Minibinder substitutions against a Xanthocytophaga PsbP C-terminal domain-containing protein

The target was a PsbP C-terminal domain-containing protein from Xanthocytophaga, possibly a single domain of it.

Target sequence: MGFQLKIFLFVLTVWGVGFQGIPKLKKTKLTDQITVSLPDDFHPMTDDEIAAKYFVSRKPTASFSSADRVADFSFNQTTTPGRQQDLAMLKDFFKSGIRSNFTKVDFIQEGVVQINERDFIVLEYTAELRDEDPNSANKGITRQYSYIVYTTIRNKVNVMAFNCPVQVREHWQPIAKEVMNSIKISGK

Starting binder sequence: MLDESLKEIVEDGLEDEIKDVPDYLLELFLEAMMNIFPFKISKKQKKKIFKNFFKILKKYMKKIE

Predicted structure:
């Protein structure tokens, strides 16, 4: 009895240690209709942080980064028309844009999936961009892990993305999955 | 708000690439691109990305005609 109980407690302890690597997520309201759970250390990005990080000058509807600014989550509530029945076609368009604009792309998952009773396009991938400008940062090479979901709300496309460098993917990928699975949208 | 995004395209010398593209497709492009490049990209590489996207967009336009 005592020896087998000690073995059982040891196995439970080891299993529990594996789960201690998952950070506490805090429920965050993106709009009156949309909530997501983000890690405790995620903070809203300042205008300077947004300008320093993103490709285009248009600001996302909301954006957050980890305390070390390595991982980010962005939300865009767009005016782009789209219906729930259009998601499969829209997925093909968004996937083509990703595949064509990176030097290499490895899709981890792609499809239309249900998250908390709403359909989303899911595109999860790693990508490499080789910038051929000899003066570019990072010796011209950037490697990113991305988890992007798209849905439609009142016939308009809404986009949420989690990104981090590939070098820290092992830490952030399980967190990104929990973040995206936490998305809840009320109404149609 | 397409006007600032169109200015960026025009400043990169891509006016001919967008002249026949309806605004709703340009908006779809901009929304698709905002979230996939969370890092700085050189002006030269931006131009390549825009040219490549507009080839894809023109194919998409023909598919839905």

All structures were modeled, so every effect on binding described here is a prediction rather than a measurement.

Trial 1 made E27D in helix 3 of the starting binder, and predicted affinity was essentially unchanged. Like Glu27, the shorter Asp27 formed a salt bridge with target Arg58, and it added a hydrogen bond to target Thr79. Either acid seemed to suit the site. The starting design remained the template, the best design so far and the basis for the next trial.

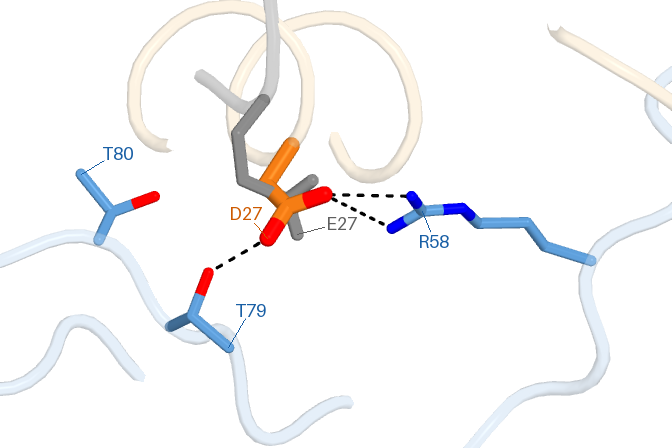
E27D beside target Arg58, Thr79 and Thr80, with the old side chain gray, the new one orange and target residues blue. In every panel, a dashed line is a polar contact in that particular model; only those that persist from model to model count as bonds in the text.

Trial 2 combined M33G in helix 3 with K48Y in helix 4, and the calculation was indifferent to the pair. Gly33 gave up most of the methionine's packing against target Phe55, and Tyr48 lost the lysine's salt bridge to target Glu132. Binder Phe29 moved against Phe55, perhaps compensating. Neither substitution was kept.

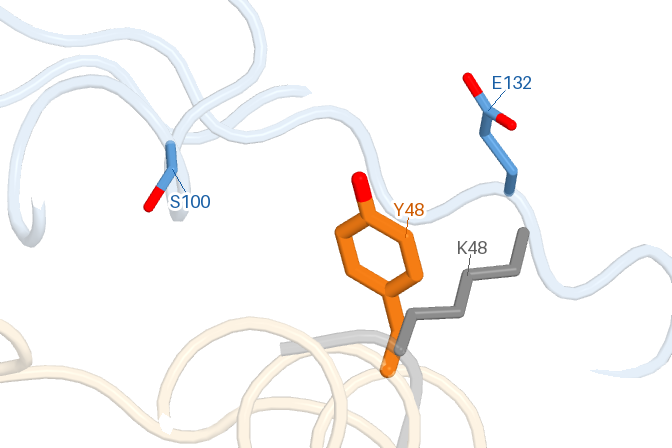
K48Y with target Ser100 and Glu132.

In trial 3, L57K in helix 4 left predicted binding about the same and was not adopted. Leu57 had rested against target Phe93, which the lysine only grazed. That hydrophobic contact apparently mattered little on its own.

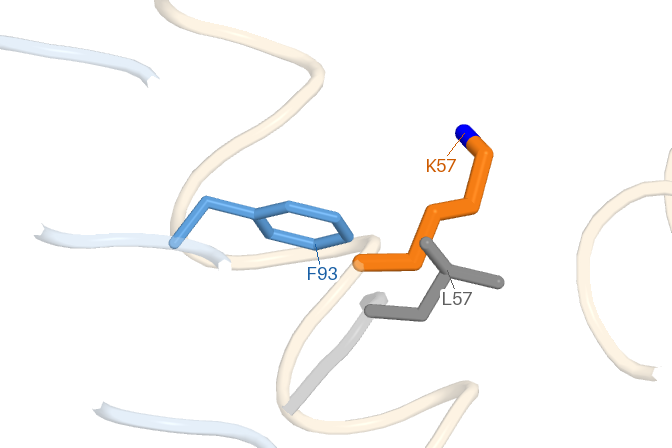
L57K with target Phe93.

Trial 4 introduced E31V in helix 3, which was predicted to boost binding. Glu31 had formed a salt bridge with target Arg58 and touched Thr78. Val31 gave up the charge but packed against target Arg58, Asn76, Thr78 and Val159, while binder Tyr24 gained contacts with target Thr80. A compact nonpolar side chain probably fitted this site better than a second acid, since binder Glu27 already paired with the arginine. This design became the template.

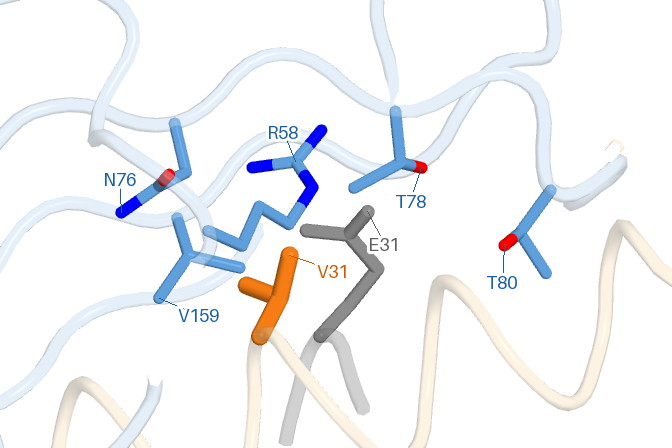
E31V among target Arg58, Asn76, Thr78, Thr80 and Val159.

Trial 5 paired E8D in helix 1 with I56E in helix 4, and predicted affinity held level. Asp8 formed a hydrogen bond to the backbone of target Ser57 as binder Ser5 lost one there. Glu56 retained the isoleucine's contact with target Ser96 but not with Phe93. The exchanges may have balanced out, and the template stayed as it was.

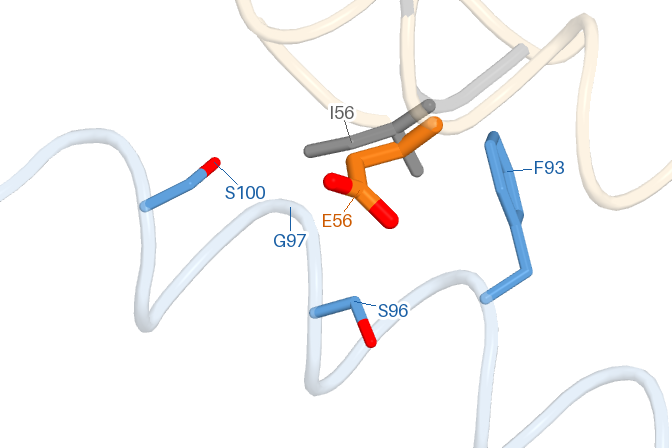
I56E with target Phe93, Ser96, Gly97 and Ser100.

Trial 6 made E27R, F37Y, Q45N and I56L, a set disfavored by the calculation. Arg27 lost the salt bridge and put a positive charge near target Arg58. In the loop after helix 3, Tyr37 still lay against target Phe55 and Phe102 and added hydrogen bonds. In helix 4, the shorter Asn45 scarcely reached target Leu129 and Asp131, and Leu56 lost contact with target Phe93. The charge reversal was a plausible cause but was not tested alone. All four were dropped.

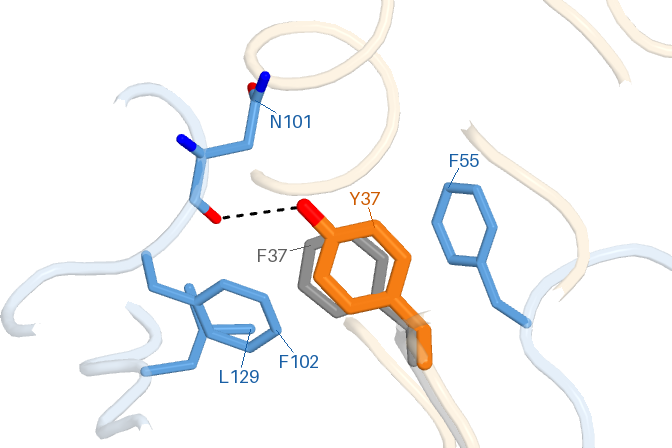
F37Y with target Phe55, Asn101, Phe102 and Leu129.

Trial 7 brought E27D together with I36Q, both in helix 3, and predicted affinity was higher. Asp27 preserved the glutamate's salt bridge to target Arg58, packing on Thr78 and hydrogen bonds to Thr79. Gln36 packed against target Ile98 and Phe102 as the isoleucine had, and its amide added a hydrogen bond to Asn101. That bond may have helped, but E27D had been tried alone only before Val31 was present, so the credit could not be divided. Both entered the template.

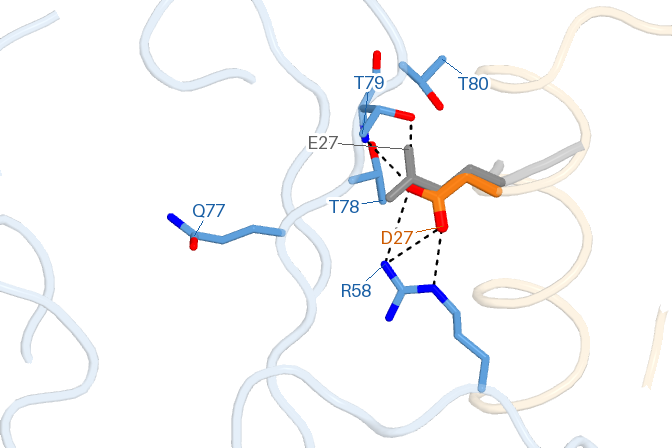
E27D with target Arg58, Gln77, Thr78, Thr79 and Thr80.

In trial 8, D27A and P38G were predicted to diminish binding sharply. The model could not place the binder reliably, so the new contacts were unknown. Alanine could not supply the salt bridge or side-chain hydrogen bonds of Asp27. Glycine removed a rigid loop proline that had sat against target Lys53, Tyr54, Gln144 and Asn163. Either loss could have contributed, and the pair was discarded.

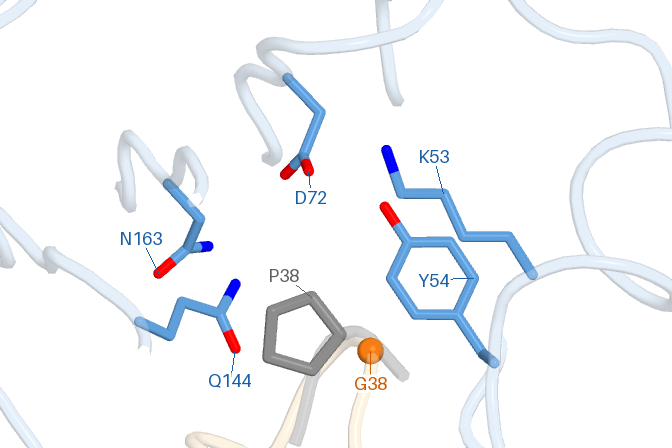
The P38G site with target Lys53, Tyr54, Asp72, Gln144 and Asn163.

Trial 9 combined D23A, P38E, F39L and F50I, and predicted affinity was much lower. Of the proline's partners, Glu38 retained only target Lys53. Leu39 still touched target Leu129 and Thr142, but lost the phenylalanine's packing on Gln144 and its backbone hydrogen bond to Lys53. Ile50 in helix 4 largely lost contact with target Phe55, while Asp23 in helix 3 had had little contact to lose. A poorer fit of the binder's loop was a likely, though unisolated, explanation. None was retained.

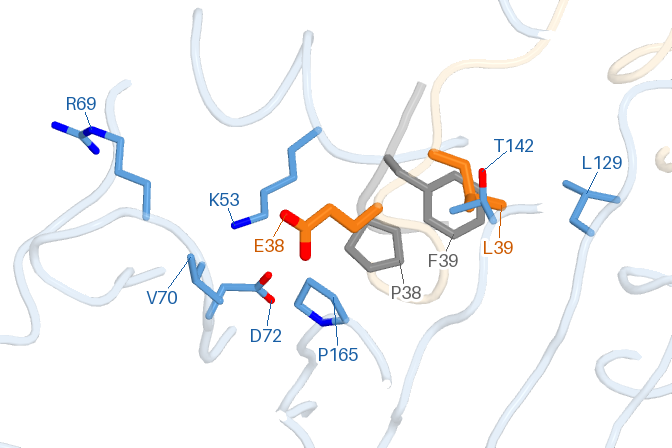
F39L and P38E with target Lys53, Arg69, Val70, Asp72, Leu129, Thr142 and Pro165.

Trial 10 tested Q36S, with no appreciable change in predicted binding. Serine kept the hydrogen bond to target Asn101 and the contact with Phe102, but no longer reached Ile98. This suggested that a small polar side chain was enough here. The template kept Gln36.

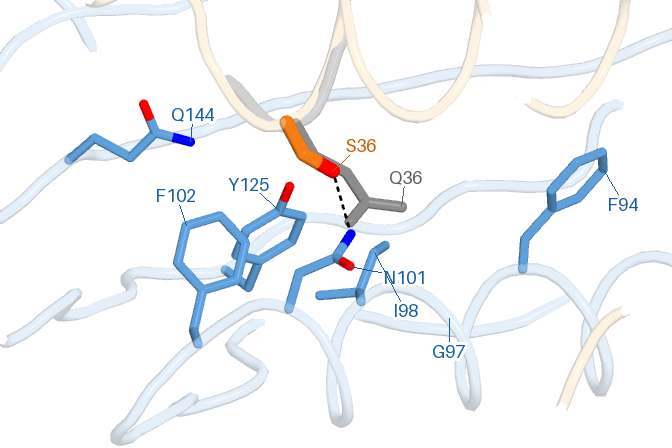
Q36S with target Phe94, Gly97, Ile98, Asn101, Phe102, Tyr125 and Gln144.

In trial 11, K46H in helix 4 was neither favored nor disfavored by the calculation. Histidine packed against target Phe55 as the lysine had, but lacked its hydrogen bond to that residue's backbone. The bond appeared dispensable, although binder Gln45 and Lys48 gained polar contacts with target Glu132 that may have offset it. Lys46 stayed.

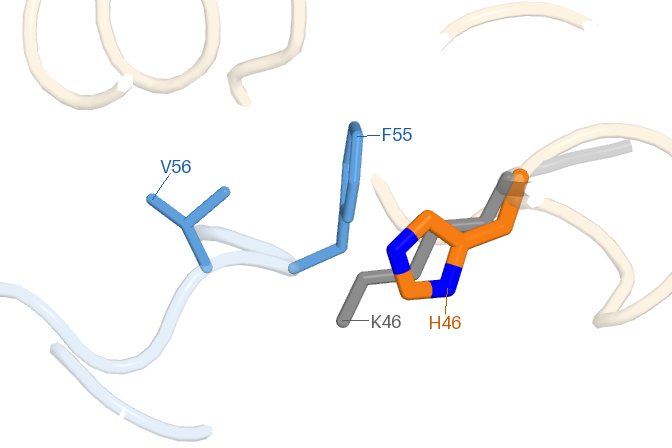
K46H with target Phe55 and Val56.

Trial 12 made D27A alone, and it was strongly disfavored by the calculation. The salt bridge to target Arg58, the hydrogen bonds to Thr79 and the packing on Thr78 all disappeared, leaving Ala27 against Thr80. Binder helix 1 also lost hydrogen bonds to target Ser57. The carboxylate therefore appeared to anchor this part of the interface, and its removal may have sufficed to explain trial 8. Asp27 was retained.

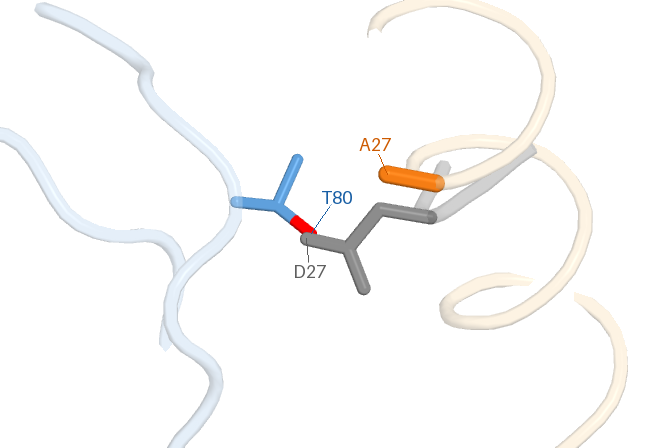
D27A near target Thr80, with the old binder superimposed on the new pose.

Trial 13 placed F53N in helix 4, and predicted affinity barely moved. Binder Phe53 had covered target Phe93 and Gly97, whereas the asparagine formed a hydrogen bond to target Asn101. The polar contact may have made up for the lost aromatic packing. The substitution was not carried forward.

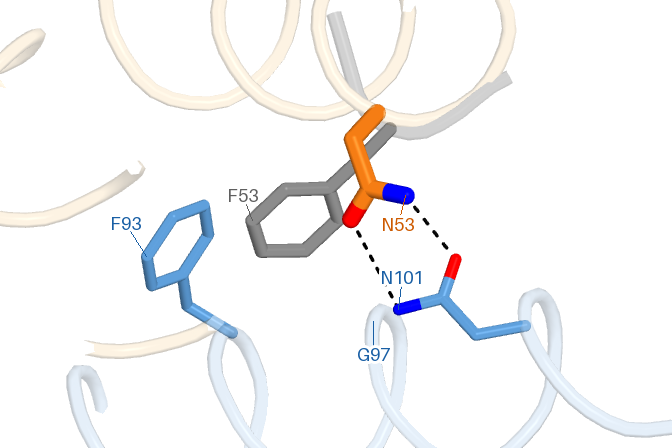
F53N with target Phe93, Gly97 and Asn101.

Trial 14 paired Y24K with V31S in helix 3, and the two were predicted to diminish binding. The binder adopted a different pose. Tyr24 had lain along target Thr79, Thr80 and Pro81, but Lys24 found no stable partner. Ser31 formed hydrogen bonds to target Thr79 and Thr80 and left the valine's contacts with Arg58, Asn76 and Val159. Lost packing at either position could have allowed the shift, and the template was unchanged.

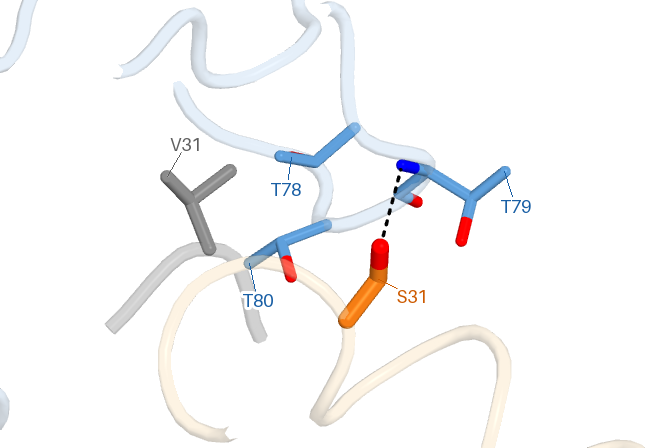
V31S with target Thr78, Thr79 and Thr80, showing the old binder overlaid on the new pose.

For trial 15, which made L30M, M33K, K46Q and I56F, predicted affinity was far lower. Met30 kept the leucine's contacts with target Val56 and Arg58. Lys33 touched target Phe55 but no longer Val56, Gln46 lost the hydrogen bond to the Phe55 backbone, and Phe56 added contact with target Ser100. Placing a charge against Phe55 may have been costly, but these modest contact changes did not explain so large a drop. The set was discarded.

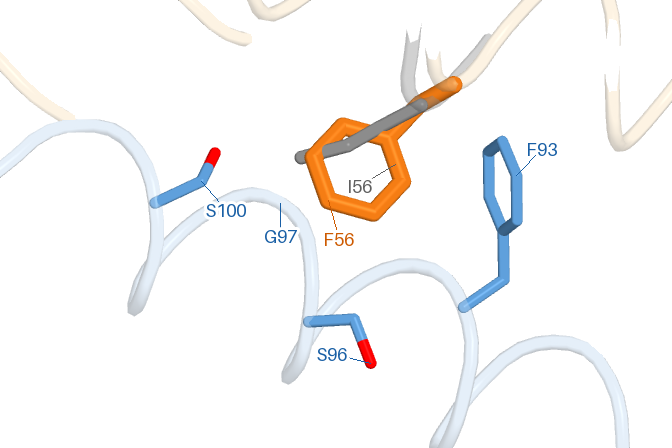
I56F with target Phe93, Ser96, Gly97 and Ser100.

Trial 16 made D27L and F37N, which were predicted to diminish binding greatly. No dependable model of the complex emerged. Leucine lacked the charge that had paired with target Arg58, and asparagine removed a ring that had nestled among target Phe55, Asn101, Phe102 and Leu129. Since losing the acid alone had been so costly, the contribution of F37N remained uncertain. Neither was kept.

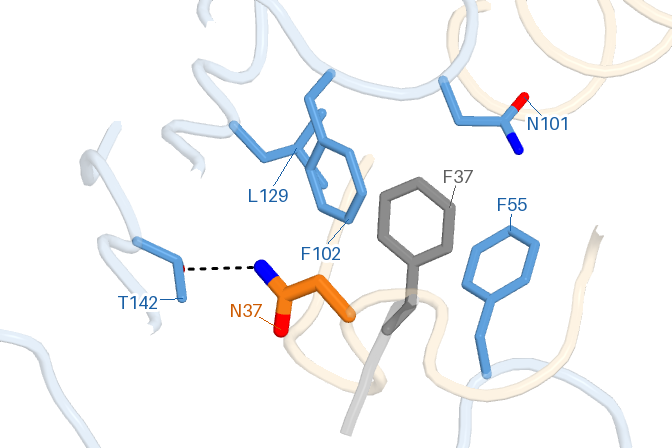
The F37N site with target Phe55, Asn101, Phe102, Leu129 and Thr142.

Trial 17 combined M33I, M34V and N35S in helix 3 with I41V in the following loop, and the calculation favored the set. Ile33 kept the contacts with target Phe55 and Val56, and Val34 those with Tyr54, Arg58 and Pro60, losing only Lys59. Ser35 gave up contacts with target Ser74 and Ala161, gained Ile148 and kept a backbone hydrogen bond to Asn163. Val41 stayed against target Phe55 but left Leu129. Smaller or less flexible side chains may have seated the binder more snugly, though the contacts gave no clear reason and no substitution was isolated. All four were adopted.

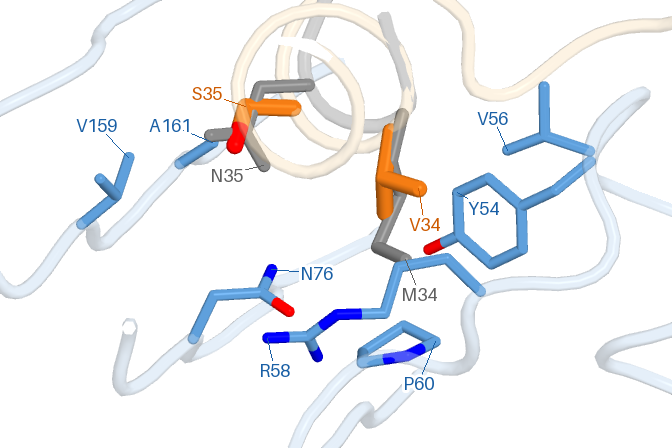
M34V and N35S with target Tyr54, Val56, Arg58, Pro60, Asn76, Val159 and Ala161.

That design was the best overall, carrying E27D, E31V, M33I, M34V, N35S, I36Q and I41V. Its predicted affinity was much higher than that of the starting binder, and its interface was modeled with confidence.

Final binder sequence: MLDESLKEIVEDGLEDEIKDVPDYLLDLFLVAIVSQFPFKVSKKQKKKIFKNFFKILKKYMKKIE

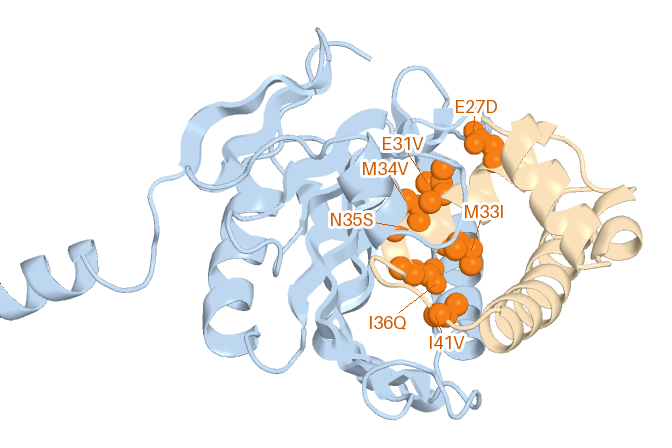
The final complex, with the target pale blue, the binder pale orange and side chains that differ from the start shown as orange spheres.

For this target, the predictions most clearly favored an acid at binder position 27, facing target Arg58 and Thr79, and a compact nonpolar residue at 31, against target Asn76, Thr78 and Val159. They also favored, only as a group, Ile33, Val34, Ser35 and Val41. At 36, glutamine or serine served, each hydrogen bonding to target Asn101. Binder Tyr24 and the Phe37, Pro38 and Phe39 loop made extensive contacts and seemed worth preserving, although they were changed only in combinations. Positions 46, 53 and 57 in helix 4 each tolerated a polar substitution. The calculations argued most directly against removing the charge at 27 and, less certainly, against trimming the rings in the loop or placing lysine at 33 beside target Phe55.